Designing an antibody against an L,D-TPase domain protein

The target is an L,D-TPase catalytic domain-containing protein from Alphaproteobacteria, possibly just one domain of it. The binder is an antibody Fv, numbered sequentially along each chain.

Target sequence: MSTYKRRAFLQKTLCGFLLANIFFPASKLKSSSPVIEDTKSQIDQIVVWKSKRRLVLFKDKAPIKSYQIRLGFDPVGPKRKEGDGKTPEGNYRITHKNPNSAFHKSLGISYPNKSDLLFAKKNGTRPGNNIFIHGGPKSFFKHLLFDWTEGCIALTDSEINEIYDRVPVNTPIHITS

Starting antibody: VH: QVQLVQSGAEVKKPGSSVKVSCKASGGTYRASLDSWVRQAPGQGLEWMGWIIPRDGITNYAQKFQGRVIITADESSNTAYMELNSLKSEDTAVYYCAKIYSSDGGDDDDDSGDDNEIWGQGTMVTVSS VL: DIVLTQTPLSLPVSLGDQASISCRSSQSLLLSDGNSYVHWYLQKPGQSPKLLIYKNSNRASGVPDRFSGSGSGTDFTLKISRVEAEDLGVYFCSQSPGGLTETFGAGTKLELK

This is the structural model for those sequences.
């Protein structure tokens, strides 16, 4: 019941079913063209204000667009351990992009960071992983909070499409209360 | 092309409050970050906080948390900074700055440079 | 809190000189996108500050190419290749990593000898 079952369970518990990315042979062709992305203003920072339920995209300090979001089911305070239902707080980066997520599209977040790992080690806990920004209808997710509200950040399908197209891998993301 | 005009100089007593206005005119943008920075006489710049008026999101420097209130009225294109419980150390020129992207509503139209415009400053003098 | 230390605090020059202003950060300003989030401002006498350089090396609109920024991690430099009279004033570095909070250096006064 060791590492394998923990990782599979954690992925399933935290952000729902991310196994849909097993089949992605054509996802490379559906991603935005490199030429088009290179000629447009790309986002260079993301900030999430958990208390406001807002995610804002920035370029060179200027706010570009904002979105109403949903959080983990226990949204007050930073994520400290696997299964606590909290959305992380701190400085992270976008790790990868999945155009064929179970929740339409997703962007990975680099939780746990070094600070989260140090906290977990000091307290003898497991920090969890598999924190994403992903799509899904707002009214639909009200009825499914237990499956994907373990700490992920949820948007509508049209909103994740916009973010997916504008946000490069490694973009810094700051999540705060 | 955006211009920022701030309210006039004020003389205040310790323990009172001041509210400085910053009115934007000209230019076209969907959103902005309106920042407040002060400068005591002969001193450097000190960031106080900002607001994103469209979202009502504020962020305050820790030093001013609990004393500063930044608000905005999008209908009048005016931001406000209120500083409470004034002390003589709060004597400074208070600046607003607007950081925005000039577009017609679509990020695909990247025709403008980064835009950061500062107001003329408002002298606030706190003396007994 | 991130502290920015500018040196020198005063830089006397003659017109036509090269000038170099240092900004040292207590923490790295490099973010995961490979950019260093340090900015430079000029405040001319009696005027508001104006942005010169953003994200270490990018000149703001209308800034002459005699201004350049460079550096990495914690050590950053603003250079003026040939000082002109309009360049006199106080230069500030600033930083805005993570959450777009901002701090400023104490400033460097560029003045005639």
């Amino acid at each position: 019941m060791s590492t394998y079952k923990r990782r599979a369970f954690l992925q399933k518990t935290l952000c729902g079913f991310l196994l849909a990315n097993i089949f992605f042979p054509a996802s490379k062709l559906k991603s935005s063209s490199p030429v088009i992305e290179d000629t447009k203003s790309q986002i260079d920072q993301i900030v999430v204000w958990k208390s406001k339920r807002r995610l804002v995209l920035f370029k060179d300090k200027a706010p570009i667009k904002s979105y109403q979001i949903r959080l983990g089911f226990d949204p007050v305070g930073p994520k400290r351990k696997e299964g606590d239902g909290k959305t992380p707080e701190g400085n992270y980066r976008i790790t990868h992009k999945n155009p064929n997520s179970a929740f339409h599209k997703s962007l990975g977040i680099s939780y746990p960071n070094k600070s989260d790992l140090l906290f977990a080690k000091k307290n003898g806990t497991r920090p969890g992983n598999n924190i994403f920004i992903h799509g899904g209808p707002k009214s639909f997710f009200k009825h499914l909070l237990f499956d994907w509200t373990e700490g992920c950040i949820a948007l509508t399908d049209s909103e994740i499409n916009e973010i997916y197209d504008r946000v490069p891998v490694n973009t810094p993301i700051h999540i705060t209360s | 092309q955006v211009q920022l005009v701030q309210s006039g100089a004020e003389v205040k007593k310790p323990g009172s409050s001041v509210k400085v206005s910053c009115k934007a005119s000209g230019g076209t943008y969907r959103a902005s970050l309106d920042s407040w920075v002060r400068q005591a006489p002969g001193q450097g710049l000190e960031w106080m906080g900002w607001i994103i008026p469209r979202d009502g999101i504020t962020n305050y420097a820790q030093k001013f948390q609990g004393r500063v209130i930044i608000t905005a009225d999008e209908s009048s294109n005016t931001a406000y900074m209120e500083l409470n419980s004034l002390k003589s150390e709060d004597t400074a020129v208070y600046y607003c700055a607007k950081i925005y992207s000039s577009d017609g509503g679509d990020d695909d139209d990247d025709s403008g440079d980064d835009n950061e415009i500062w107001g003329q400053g408002t002298m606030v003098t706190v003396s007994s | 809190d991130i502290v920015l230390t500018q040196t020198p605090l005063s830089l006397p020059v003659s017109l036509g000189d090269q000038a170099s202003i240092s900004c040292r950060s207590s923490q790295s300003l490099l973010l995961s996108d490979g950019n260093s989030y340090v900015h430079w401002y000029l405040q001319k006498p009696g005027q508001s500050p104006k942005l010169l350089i953003y994200k270490n090396s990018n000149r703001a609109s209308g800034v002459p190419d005699r201004f350049s920024g460079s550096g990495s991690g914690t050590d950053f430099t603003l250079k003026i290749s040939r000082v002109e009279a309009e360049d006199l004033g106080v230069y500030f570095c600033s930083q805005s990593p993570g959450g777009l909070t901002e701090t400023f250096g104490a400033g460097t006064k560029l003045e005639l000898k």

The site consists largely of strands and an adjoining loop. It offers nonpolar surface at W49, F58, P63 and P172, and charges at D44, R54, D60 and K61. All structures and binding effects here come from computer prediction, not laboratory tests. Each round compares one replacement with the reference, the best design so far.

Q: What does light-chain Y37->N do in CDR-L1?

A: The predicted effect is strongly negative. Tyrosine rests against target D44 and hydrogen-bonds to its backbone, whereas asparagine, probably too short, makes no lasting contact. Packing against target P63, R93 and P172 is also lost elsewhere.

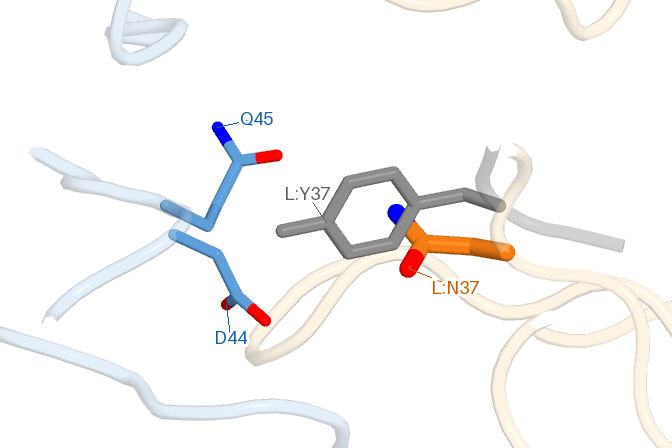
Light-chain Y37->N near D44 and Q45, with the old side chain gray, the new one orange and target residues blue. Dashes in these pictures mark polar contacts in a single prediction; the text goes by what most predictions agree on, which may be fewer bonds.

Q: How does heavy-chain I52->S fare in CDR-H2?

A: It is expected to hurt badly. Isoleucine covers target F58 and P63, but with serine no reliable binding arrangement emerges. A small polar side chain presumably leaves this hydrophobic patch uncovered.

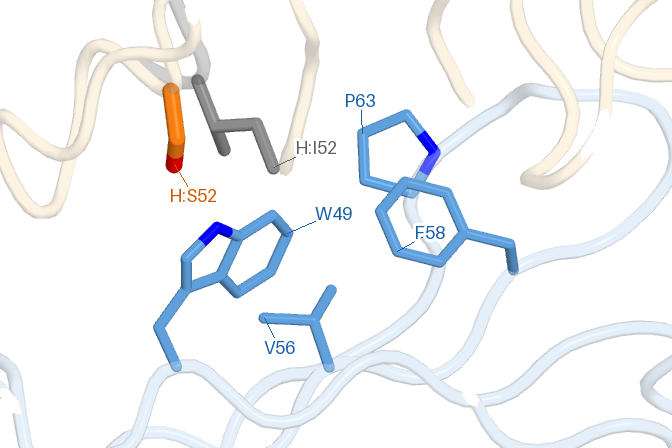
Heavy-chain I52->S, overlaid on the reference pose, with target W49, V56, F58 and P63.

Q: What about heavy-chain D108->V, in the long CDR-H3?

A: The predicted effect is large and negative. The aspartate has no persistent target contact, yet the valine variant cannot be placed confidently. The contacts do not explain this; the loop's shape or charge may matter.

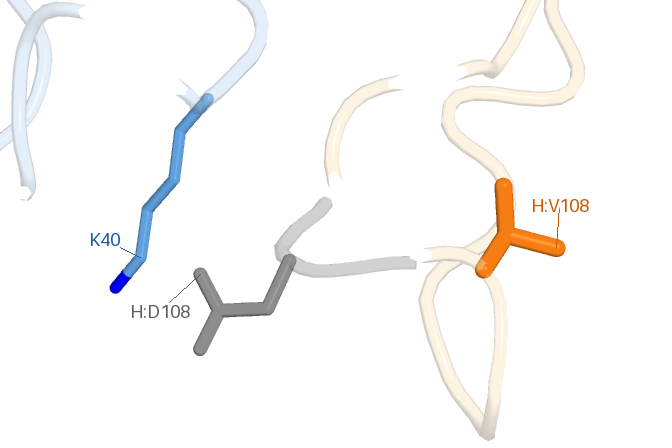
Heavy-chain D108->V, overlaid on the reference pose, with target K40.

Q: What happens with heavy-chain I99->L, also in CDR-H3?

A: This replacement is expected to hurt greatly. Isoleucine lies against target K61 and A62, while leucine leaves the complex uncertain. The two are equal in size and branch at different carbons, so the fit seems to depend on shape.

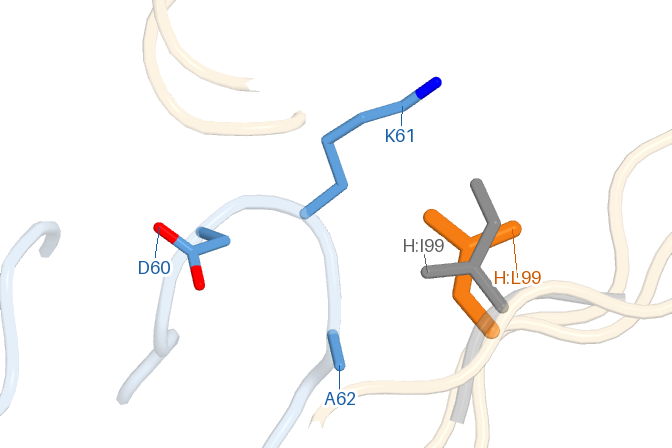
Heavy-chain I99->L with target D60, K61 and A62.

Q: And heavy-chain I99->G?

A: Here too the predicted effect is strongly negative, and no dependable complex forms in the model. Glycine removes the side chain that meets target K61 and A62. Taken with leucine, this suggests the position needs both bulk and isoleucine's branching.

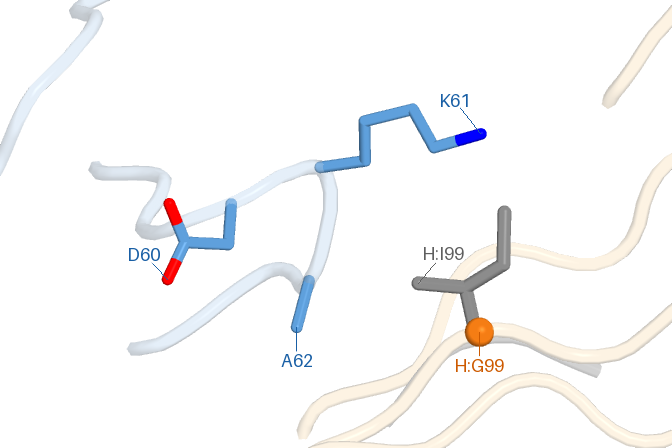
Heavy-chain I99->G, overlaid on the reference pose, with target D60, K61 and A62.

Q: What follows from heavy-chain L33->R in CDR-H1?

A: It is expected to hurt considerably. Leucine sits on target P63. With arginine the antibody binds in a different modelled orientation, the new side chain touching target L144 and hydrogen-bonding to its backbone. A charge probably suits the nonpolar proline ring poorly.

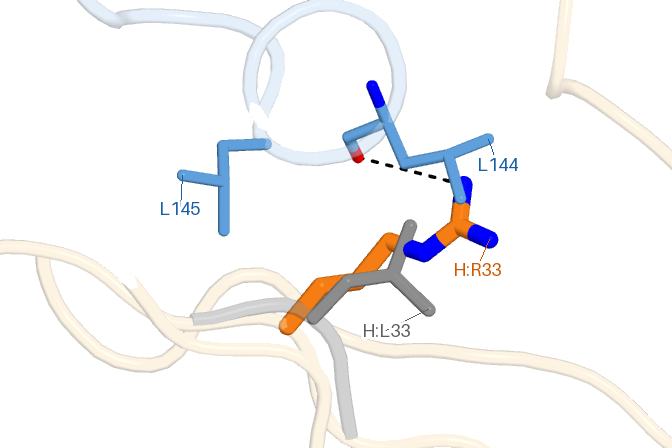
Heavy-chain L33->R with target L144 and L145, the earlier binder overlaid on the variant's pose.

Q: How does light-chain L100->Y play out in CDR-L3?

A: The predicted effect is negative. Leucine only grazes target Q45 and V47, and tyrosine finds no stable contact. Heavy-chain I57 gains packing against target K52, but heavy-chain A31 loses P63. The larger ring may nudge the interface without adding a grip of its own.

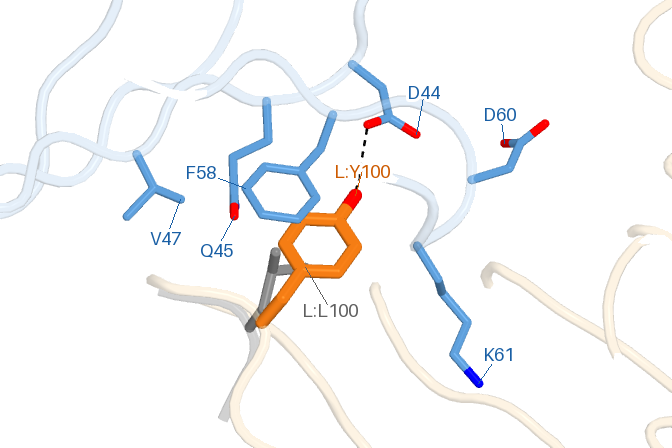
Light-chain L100->Y with target residues including Q45, V47 and F58.

Q: What does heavy-chain S32->V bring to CDR-H1?

A: It is expected to hurt severely. Serine just brushes target P63, and with valine the antibody's placement becomes unreliable. So faint a contact explains little, though a bulkier side chain could distort the loop.

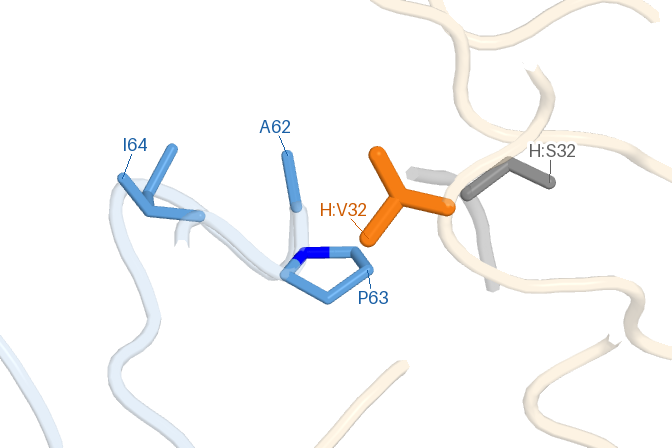
Heavy-chain S32->V, overlaid on the reference pose, with target A62, P63 and I64.

Q: What comes of heavy-chain L33->M?

A: The predicted effect is positive, and this design becomes the reference. Methionine packs against target P63 as leucine does, while light-chain E102 loses its salt bridge to K61. These contacts do not account for the gain, but a flexible nonpolar chain may settle more comfortably on the proline.

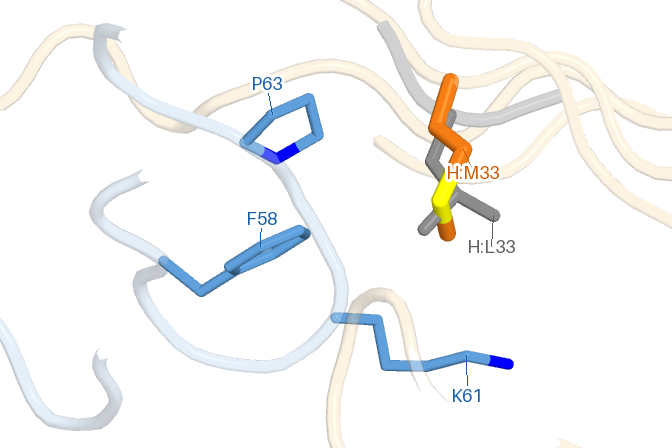
Heavy-chain L33->M with target F58, K61 and P63.

Q: How does light-chain P97->G affect the design?

A: It is expected to hurt a great deal. This CDR-L3 proline lightly touches target Q45 and H174, and the glycine variant has no trustworthy placement. Proline restricts the backbone while glycine frees it, so the loop may lose a useful shape.

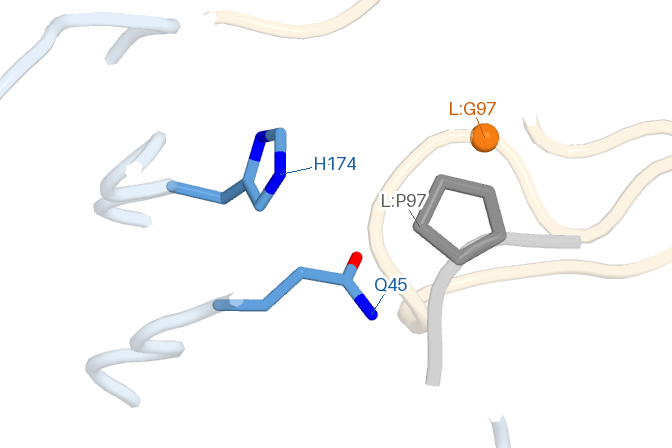
Light-chain P97->G, overlaid on the reference pose, with target Q45 and H174.

Q: And next door, light-chain G98->P?

A: The predicted effect is sharply negative. Glycine's backbone hydrogen-bonds to target Q45. Proline instead presses against Q45, F58 and D60, and the antibody shifts. Heavy-chain D55 loses its salt bridge to target R54, and light-chain Y37 its packing on Q45. The new contacts apparently cost more than they return.

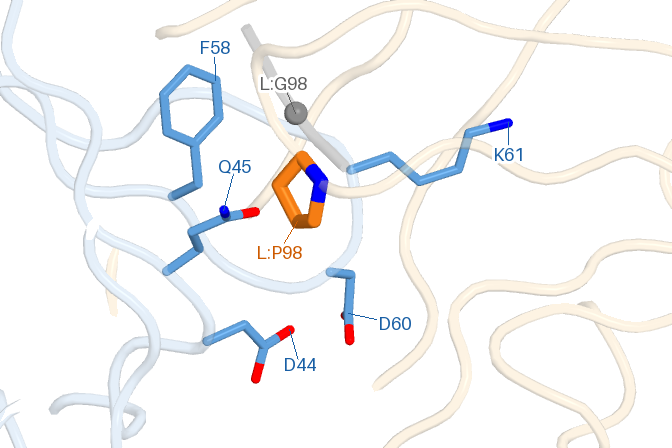
Light-chain G98->P with target residues including Q45, F58 and D60.

Q: What is the result of heavy-chain M33->V?

A: Valine is expected to hurt badly. Methionine's contact with target P63 gives way to a complex that cannot be modelled with confidence. Valine is shorter than methionine or leucine and branches nearer the backbone, so nonpolar character seems insufficient without reach.

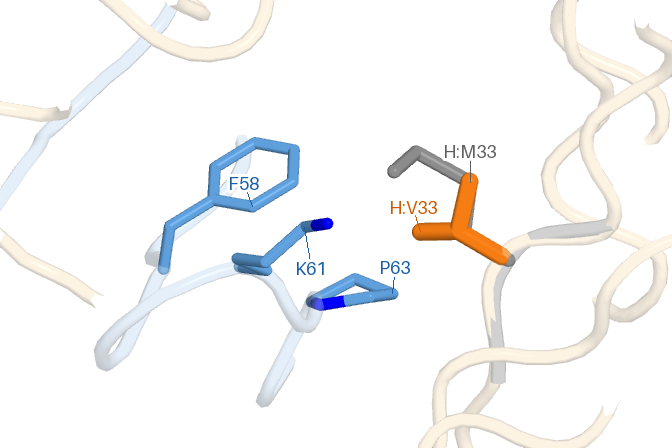
Heavy-chain M33->V, overlaid on the reference pose, with target F58, K61 and P63.

Q: What does heavy-chain D103->E do in CDR-H3?

A: It is expected to help, and joins heavy-chain M33 in the reference. Aspartate makes no consistent target contact, whereas glutamate lies against target S41 and I64 and forms a salt bridge with R166. One extra methylene group probably brings the same charge within reach of a partner.

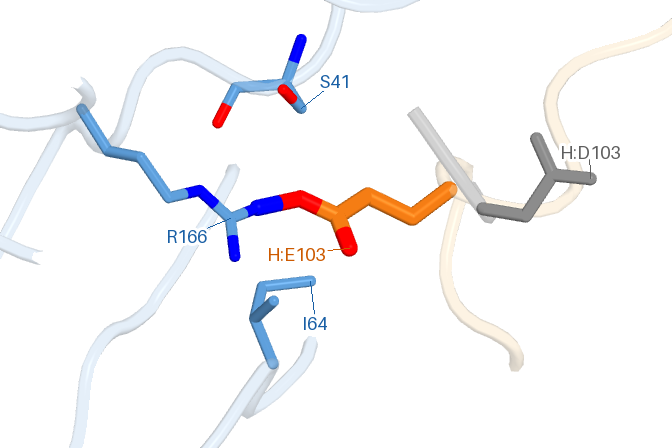
Heavy-chain D103->E with target S41, I64 and R166, the earlier binder overlaid on the variant's pose.

Q: How does light-chain D33->N fare in CDR-L1?

A: The predicted effect is positive, and the replacement is kept. Both residues pack against target P172 and share a backbone-to-backbone hydrogen bond with N170. Asparagine adds a hydrogen bond to the backbone of target D44. Its amide can donate where a carboxylate cannot, and losing a negative charge near D44 may also help.

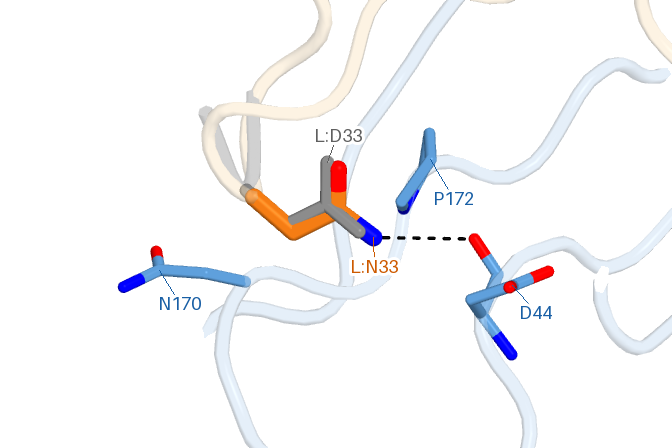
Light-chain D33->N with target D44, N170 and P172.

The best design overall carries heavy-chain L33->M/D103->E and light-chain D33->N. Its interface is modelled with confidence, and it is predicted to be far better than the start.

Final antibody: VH: QVQLVQSGAEVKKPGSSVKVSCKASGGTYRASMDSWVRQAPGQGLEWMGWIIPRDGITNYAQKFQGRVIITADESSNTAYMELNSLKSEDTAVYYCAKIYSSEGGDDDDDSGDDNEIWGQGTMVTVSS VL: DIVLTQTPLSLPVSLGDQASISCRSSQSLLLSNGNSYVHWYLQKPGQSPKLLIYKNSNRASGVPDRFSGSGSGTDFTLKISRVEAEDLGVYFCSQSPGGLTETFGAGTKLELK

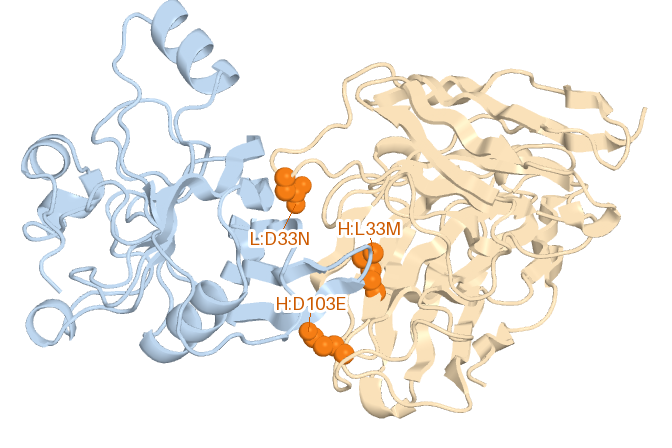
The whole final complex, with the target pale blue, the binder pale orange and side chains that differ from the start as orange spheres.

What does this target want? The predictions favor closely fitted nonpolar side chains along target K61 to P63: heavy-chain M33, I52 and I99. They also favor heavy-chain E103, an acid long enough to reach target R166, and light-chain Y37 and neutral N33, which hydrogen-bond to the backbone of D44. Around these, the modelled interface pairs heavy-chain D55 with target R54, heavy-chain E116 with K61, and light-chain K55 with D44 and D60, although those binder positions go untested.

The predictions argue against shortening the packing side chains, putting arginine against P63, or swapping heavy-chain I99 even for leucine. They also favor keeping light-chain P97, G98 and L100 and heavy-chain S32 and D108, so a residue with little target contact should not be assumed free to change.